# Side chains at the interface: a minibinder for lumazine synthase

The starting design is a 91-residue minibinder that rests its second and third helices against bacterial 6,7-dimethyl-8-ribityllumazine synthase, an enzyme of riboflavin biosynthesis.

Target sequence: MPKYVEGKLNAEGLRFGIVVGRFNSFIGERLLEGALDALLRHGANDAQITVVRVPGAFEIPLTAQKMAGSGNYDALICLGAVIRGSTPHFDYVSSEVSKGIAHVSLATGVPVAFGVLTTDTIEQAIERAGTKAGNKGFDAAMTVIEIANVFKEMK

Starting design: HLNLSTPRAVERVLRRLKRRIRRLRREVERTDASADAKWLAIAARRIYAYARRVGRRDKDKQRVLIQALAALLDNLEEVLARDRRERAARQ

The two are predicted to dock like this:
Amino acid sequence: MPKYVEGKLNAEGLRFGIVVGRFNSFIGERLLEGALDALLRHGANDAQITVVRVPGAFEIPLTAQKMAGSGNYDALICLGAVIRGSTPHFDYVSSEVSKGIAHVSLATGVPVAFGVLTTDTIEQAIERAGTKAGNKGFDAAMTVIEIANVFKEMK
Amino acid sequence: HLNLSTPRAVERVLRRLKRRIRRLRREVERTDASADAKWLAIAARRIYAYARRVGRRDKDKQRVLIQALAALLDNLEEVLARDRRERAARQ
Repeated sequence: MPKYVEGKLNAEGLRFGIVVGRFNSFIGERLLEGALDALLRHGANDAQITVVRVPGAFEIPLTAQKMAGSGNYDALICLGAVIRGSTPHFDYVSSEVSKGIAHVSLATGVPVAFGVLTTDTIEQAIERAGTKAGNKGFDAAMTVIEIANVFKEMK
Repeated sequence: HLNLSTPRAVERVLRRLKRRIRRLRREVERTDASADAKWLAIAARRIYAYARRVGRRDKDKQRVLIQALAALLDNLEEVLARDRRERAARQ
């Protein structure tokens, strides 16, 4: 039998940082609600969670990197919405945000969940920031709880 | 703080949000508002229409859309306030 390393969905004792973009706050705040719901339901305490609001999605990667480099967090969650039609730079912003967030986790070793929506329509963004079963922020938090615990179980 | 507890309450909220959309759209048109404000005004109209359509089949989804629309309109007001401050600073 191979050795299996698995992470429990238990957020007790873990320190979380959340970065949320204020642009399209009608989406970002719903994602934040979902992420907080997932963390608290799985044992996180309010004192273990830090939320940083930034002007927009473009500011998320640098902010996440500063938080990851601080040593104060076991896991990060990045939240926001990039929706086509709001600026002529949609493809650039969505690509740079995605690459920048991925770089933070690889450069620092701190797990970073990607909860930034990149959609062609506002309707798609609303659908993915919906109820608890359809909320990308909730899903991102669940992912980061699991991977943080996987890392704790690795030798 | 939206009262969405009954069909009548939902209809009153939708009518109020419709009037709010019209008022904010007129400000966007009148004031040479930013691209962000113009986009949010268009998005508000689209979400309103979607909430009306979906309400025939899915009341829970309609409530979610109404809450998202109200938050979007709050965001539009914030962007318009920022636009006014930036115009004043350039004068």

On binder helix 2, Asp36 and Trp39 meet target loops around Phe23 and Ser86, while Arg46, Ile47 and Tyr50 face the target helix spanning Ile122 to Glu127. Binder helix 3 lies against the target's Phe26, Ile126 and Glu127. All structures and outcomes here are a model's predictions, plausible but untested by experiment.

Each mutant is made from the best binder so far, the incumbent, and compared with it.

## Aspartate 36 to glutamate

How much can a slightly longer acid matter?

Prediction: Computed binding goes up sharply, and this mutant becomes the incumbent. Either acid rests on the target's Phe23, so the differences lie elsewhere. The binder's Trp39 gains a hydrogen bond to target Asn24 and its Leu40 meets target Phe26, although its Tyr50 loses a hydrogen bond. The extra reach may let helix 2 settle more favorably.

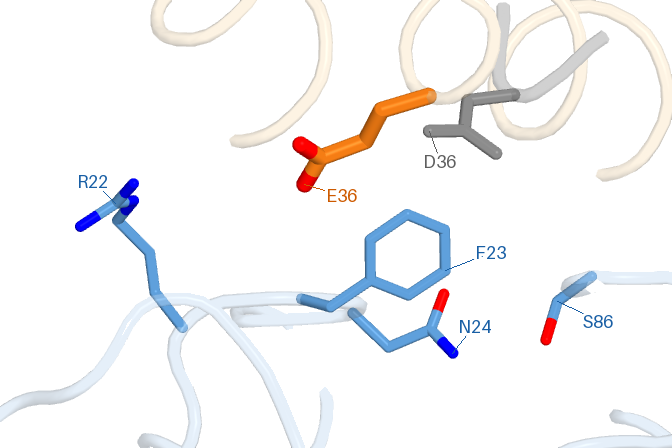
Aspartate 36 to glutamate, with the old side chain gray, the new one orange, and target residues including Phe23 and Asn24 blue. Here and below, any dashes link polar atoms that lie close in one sampled model; the discussion ignores those that don't recur across predictions.

## Asparagine 75 to glutamine

What does the same lengthening do to an amide?

Prediction: Modelled affinity decreases. Glutamine keeps the hydrogen bonds to the target's Ser25 and Phe26, but its packing shifts from Phe26 toward Asn24. The shorter amide seems to fit more snugly.

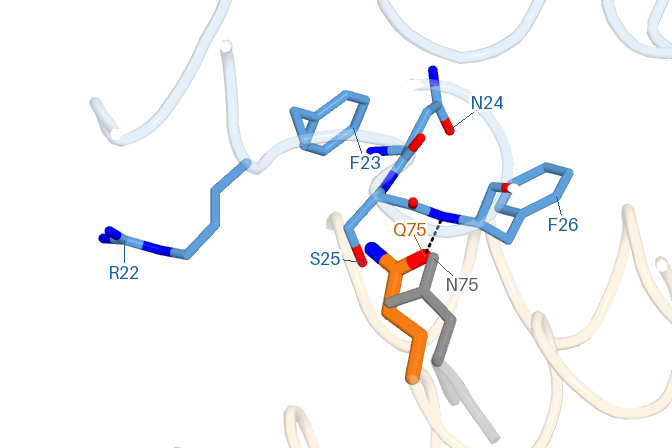
Asparagine 75 to glutamine, beside target Asn24, Ser25 and Phe26.

## Tryptophan 39 to leucine, leucine 65 to methionine

What if one hydrophobic side chain shrinks while another lengthens?

Prediction: This is a far poorer predicted binder. Met65 reaches the target's Glu123, Ile126 and Glu127, but Leu39 finds only target Pro88, giving up tryptophan's hold on Phe23, Asn24, Ile83, Gly85 and Ser86. That loss is the likelier cause, though the pair cannot establish it.

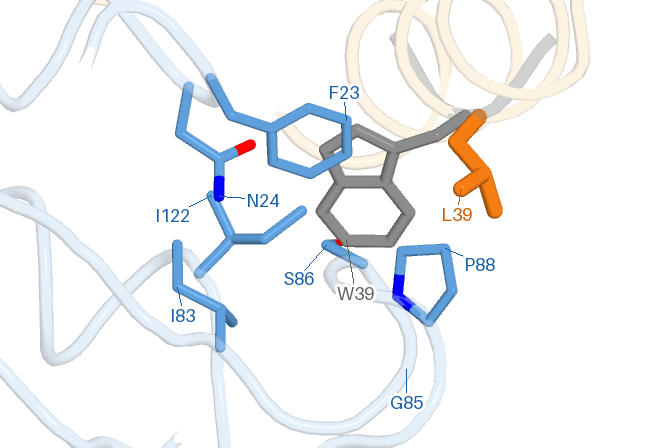
Tryptophan 39 to leucine, with target Phe23, Ile83, Ser86 and Pro88.

## Tryptophan 39 to histidine

How does a smaller nitrogen-bearing ring compare?

Prediction: Computed binding goes down steeply. Histidine touches the target's Ser86 and hydrogen-bonds to its backbone, but leaves the rest of tryptophan's site. A single ring appears too small to span both loops as fully.

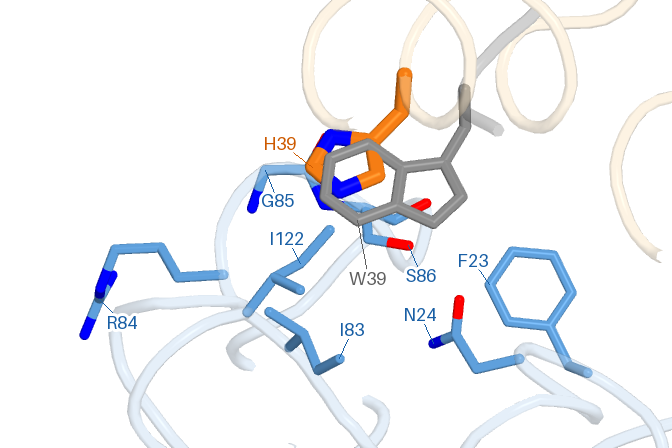
Tryptophan 39 to histidine, near target Phe23, Asn24 and Ser86.

## Tryptophan 39 to tyrosine, asparagine 75 to glutamine

What about a phenol ring together with the longer amide?

Prediction: The pair is predicted to be very damaging. Tyr39 retains only target Ser86, and Gln75 only a hydrogen bond to the backbone of target Ser25. Both sites lose contact, so both may contribute.

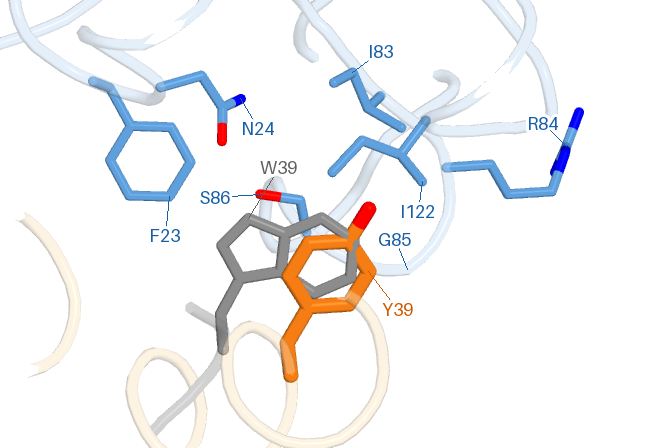
Tryptophan 39 to tyrosine, among target Phe23, Ile83 and Ser86.

## Tryptophan 39 to tyrosine, asparagine 75 to histidine

And if histidine accompanies that tyrosine instead?

Prediction: Modelled binding is greatly reduced relative to the incumbent. The binder cannot be placed reliably, leaving no contacts to interpret.

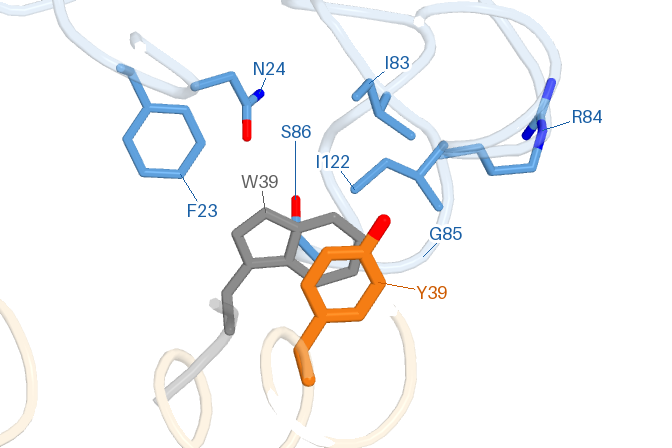
Tryptophan 39 to tyrosine, with target Asn24, Gly85 and Ser86.

## Tyrosine 50 to isoleucine, leucine 65 to valine

What follows from two smaller, branched side chains?

Prediction: Modelled affinity increases, and both edits enter the incumbent. Ile50 leans on target Glu123 as tyrosine does, while Val65 gives up a glancing touch on target Ile126. The binder's Arg46 now meets target Ile122, and its Lys61 forms a salt bridge with target Glu123. Trimming may let these neighbors settle, but neither edit is tested alone.

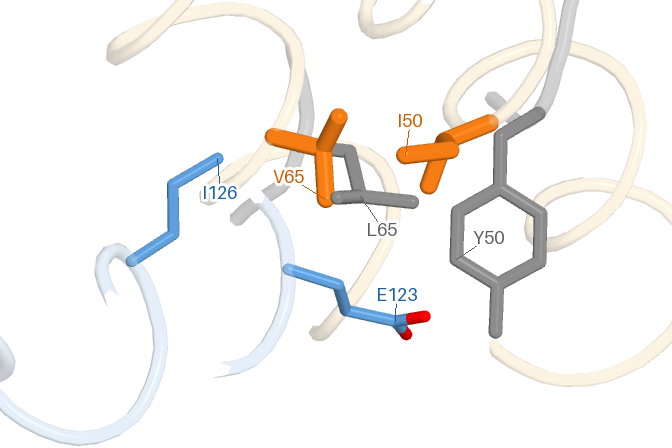
Tyrosine 50 to isoleucine and leucine 65 to valine, opposite target Glu123 and Ile126.

## Alanine 68 to phenylalanine

What happens when a methyl group grows an aromatic ring?

Prediction: The edit is predicted to be advantageous and is carried forward. Alanine touches only the target's Ile126, whereas phenylalanine also reaches Phe26, Ile27, Arg30 and Ala129. It probably fills a largely hydrophobic space between the target's helices.

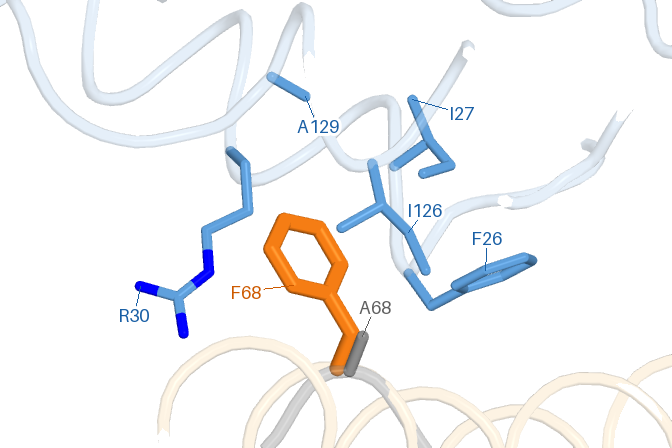
Alanine 68 to phenylalanine, amid target Phe26, Ile27, Arg30, Ile126 and Ala129.

## Leucine 40 to lysine

How does a charged side chain fare in place of this hydrophobic one?

Prediction: Computed binding goes down. Lysine hydrogen-bonds to the backbone of target Phe23 but abandons Phe26, and binder Asn75 loses its hydrogen bonds to target Ser25. The new polar contact apparently does not repay these losses.

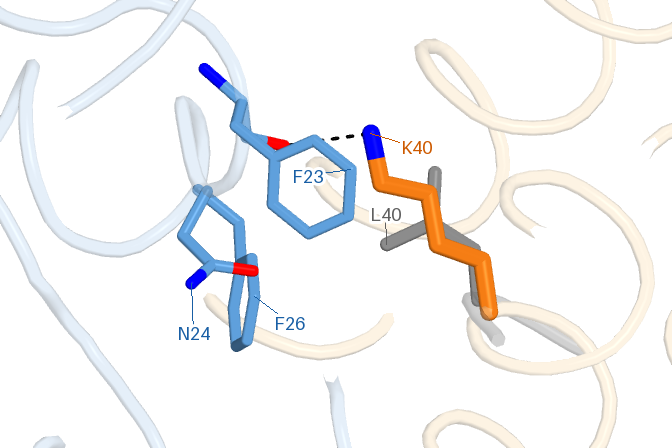
Leucine 40 to lysine, beside target Phe23, Asn24 and Phe26.

## Tryptophan 39 to tyrosine

What does tyrosine do on its own in the present incumbent?

Prediction: It makes a poorer predicted binder. Tyrosine preserves the hydrogen bond to the target's Asn24 and contact with Phe23 and Ser86, but misses Ile83, Gly85 and Ile122. This suggests that tryptophan's breadth matters beyond its hydrogen bond.

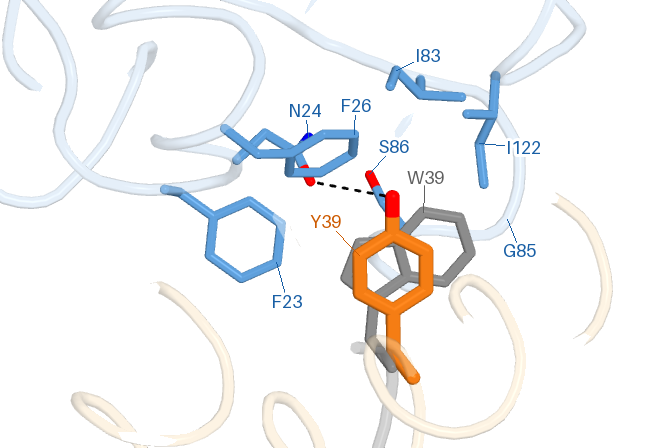
Tryptophan 39 to tyrosine, with target Asn24, Ile83, Gly85 and Ile122.

## Isoleucine 50 to tryptophan, leucine 72 to alanine

What if helix 2 gains bulk while helix 3 sheds some?

Prediction: Computed binding is improved, giving a new incumbent. Trp50 extends from the target's Glu123 across Ile126 and Glu127, and Ala72 still touches target Phe26. Binder Phe68 also reaches target Gly130. The broad ring plausibly covers the glutamates' nonpolar stems, though either edit could supply the gain.

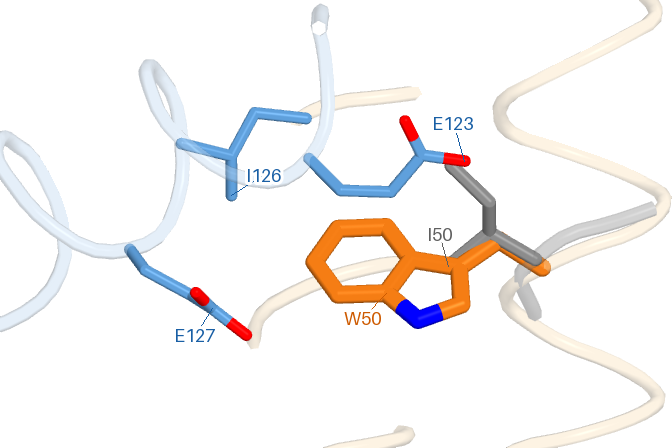
Isoleucine 50 to tryptophan, facing target Glu123, Ile126 and Glu127.

## Arginine 82 to aspartate

Does reversing a charge late in helix 3 matter?

Prediction: Modelled binding is essentially unchanged, so the incumbent stays. Arg82 lies near the target's likewise positive Arg22, while aspartate finds no lasting partner. Any repulsion relieved is probably weak.

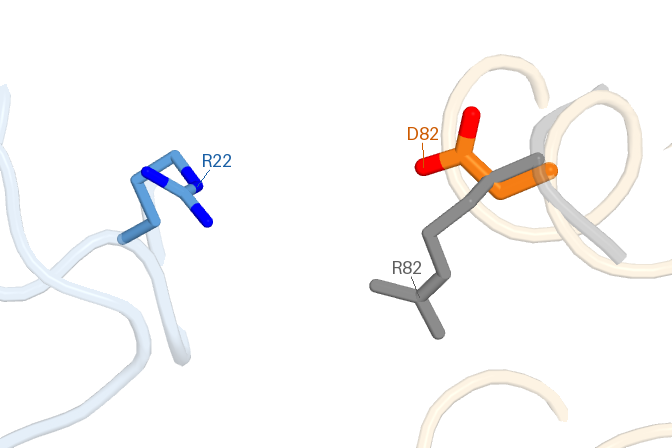
Arginine 82 to aspartate, with target Arg22.

## Tryptophan 50 to leucine, alanine 72 to tryptophan

Suppose the large ring moves to the other helix?

Prediction: Modelled affinity decreases greatly. No dependable bound arrangement emerges, so contacts cannot explain the result. Crowding at target Phe26 and lost coverage of Ile126 are only possibilities.

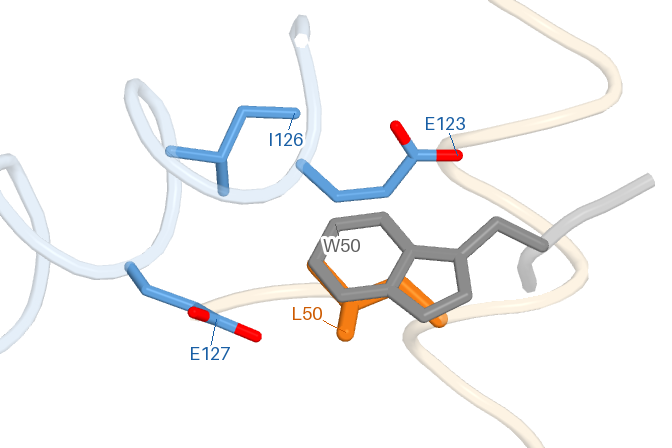
Tryptophan 50 to leucine, with target Glu123, Ile126 and Glu127.

## Glutamine 67 to isoleucine

What comes of making this polar position hydrophobic?

Prediction: The edit is predicted to be tolerated, with no clear gain, and is not kept. Glutamine only grazes the target's Arg30 and isoleucine makes no consistent contact, suggesting a peripheral position.

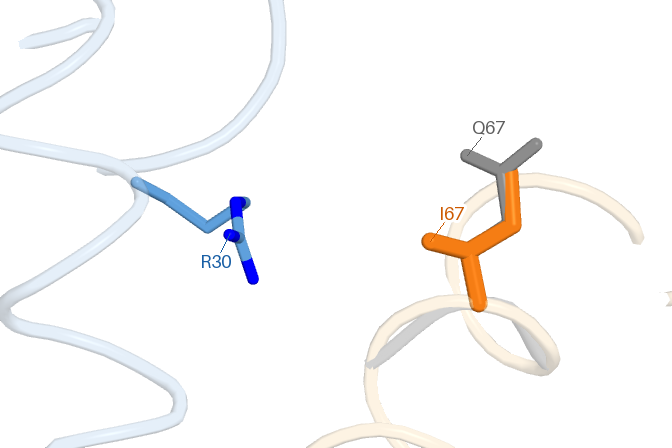
Glutamine 67 to isoleucine, with target Arg30.

## Glutamate 36 to phenylalanine

How does an aromatic ring compare with the acid?

Prediction: Computed binding is much reduced. Phenylalanine keeps the target's Phe23 and adds Asn24 and Ser86, but binder Trp39 loses its packing on Phe23 and its hydrogen bond to Asn24. The two binder side chains seem to compete for one site.

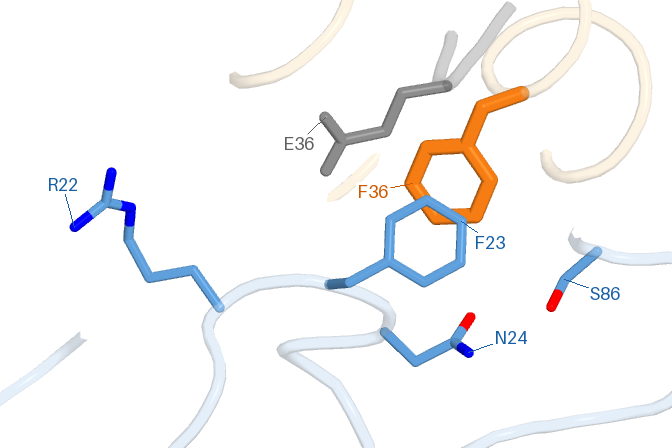
Glutamate 36 to phenylalanine, near target Phe23, Asn24 and Ser86.

## Tryptophan 50 to lysine, lysine 61 to valine

What if a positive charge moves from helix 3 to helix 2?

Prediction: Modelled affinity decreases, and the incumbent stands. Lys50 touches only target Glu123, forming no salt bridge, and Val61 forfeits the one to target Glu127. Lost coverage and lost charge pairing may both count.

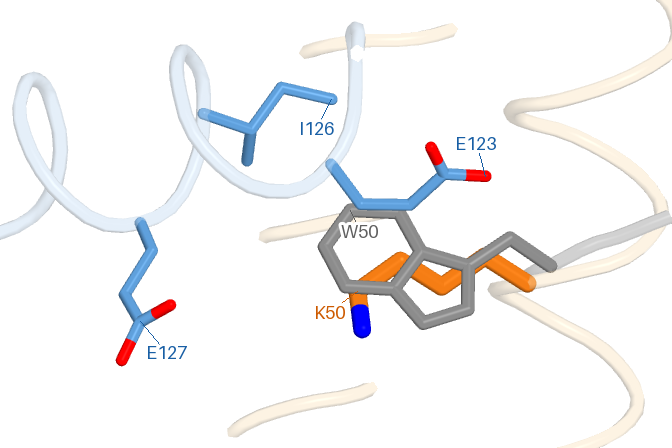
Tryptophan 50 to lysine, opposite target Glu123, Ile126 and Glu127.

## What this target wants from a binder

The best design overall carries Glu36, Trp50, Val65, Phe68 and Ala72. It is a far better predicted binder than the start, with a confidently modelled interface.

Final design: HLNLSTPRAVERVLRRLKRRIRRLRREVERTDASAEAKWLAIAARRIYAWARRVGRRDKDKQRVVIQFLAAALDNLEEVLARDRRERAARQ

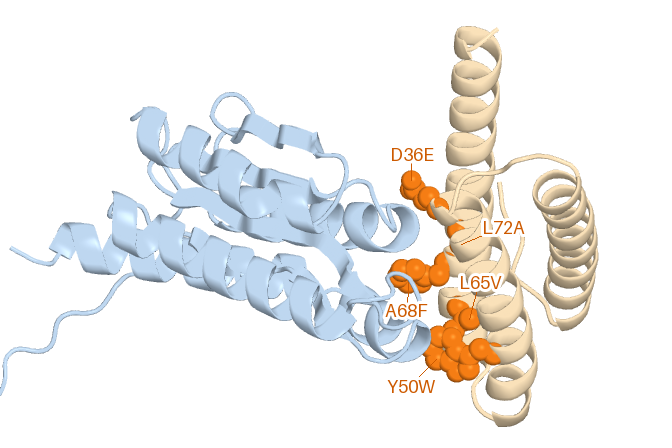
The final complex, with the target pale blue, the binder pale orange, and side chains that differ from the start as orange spheres.

The predictions favor broad aromatic side chains at particular binder positions: Trp39 across the target's Phe23 and Ser86 loops, Phe68 between its helices, and Trp50 over its Glu123, Ile126 and Glu127. The evidence for Trp50, like that for the smaller Val65 and Ala72, comes only from paired edits.

Around these rings, they favor glutamate at binder position 36, hydrophobic Leu40 against target Phe26, and the short amide of Asn75 hydrogen-bonded to target Ser25 and the Phe26 backbone. The binder's positive Arg46 and Arg53 pair with target Glu123, and its Lys61 with target Glu127.

They disfavor a smaller side chain at binder position 39, phenylalanine at 36, lysine at 40 and glutamine at 75, as well as replacing Trp50 while enlarging Ala72 or removing Lys61. The edits at 67 and 82 make little predicted difference. A new contact seems most useful when it leaves the neighboring anchors in place.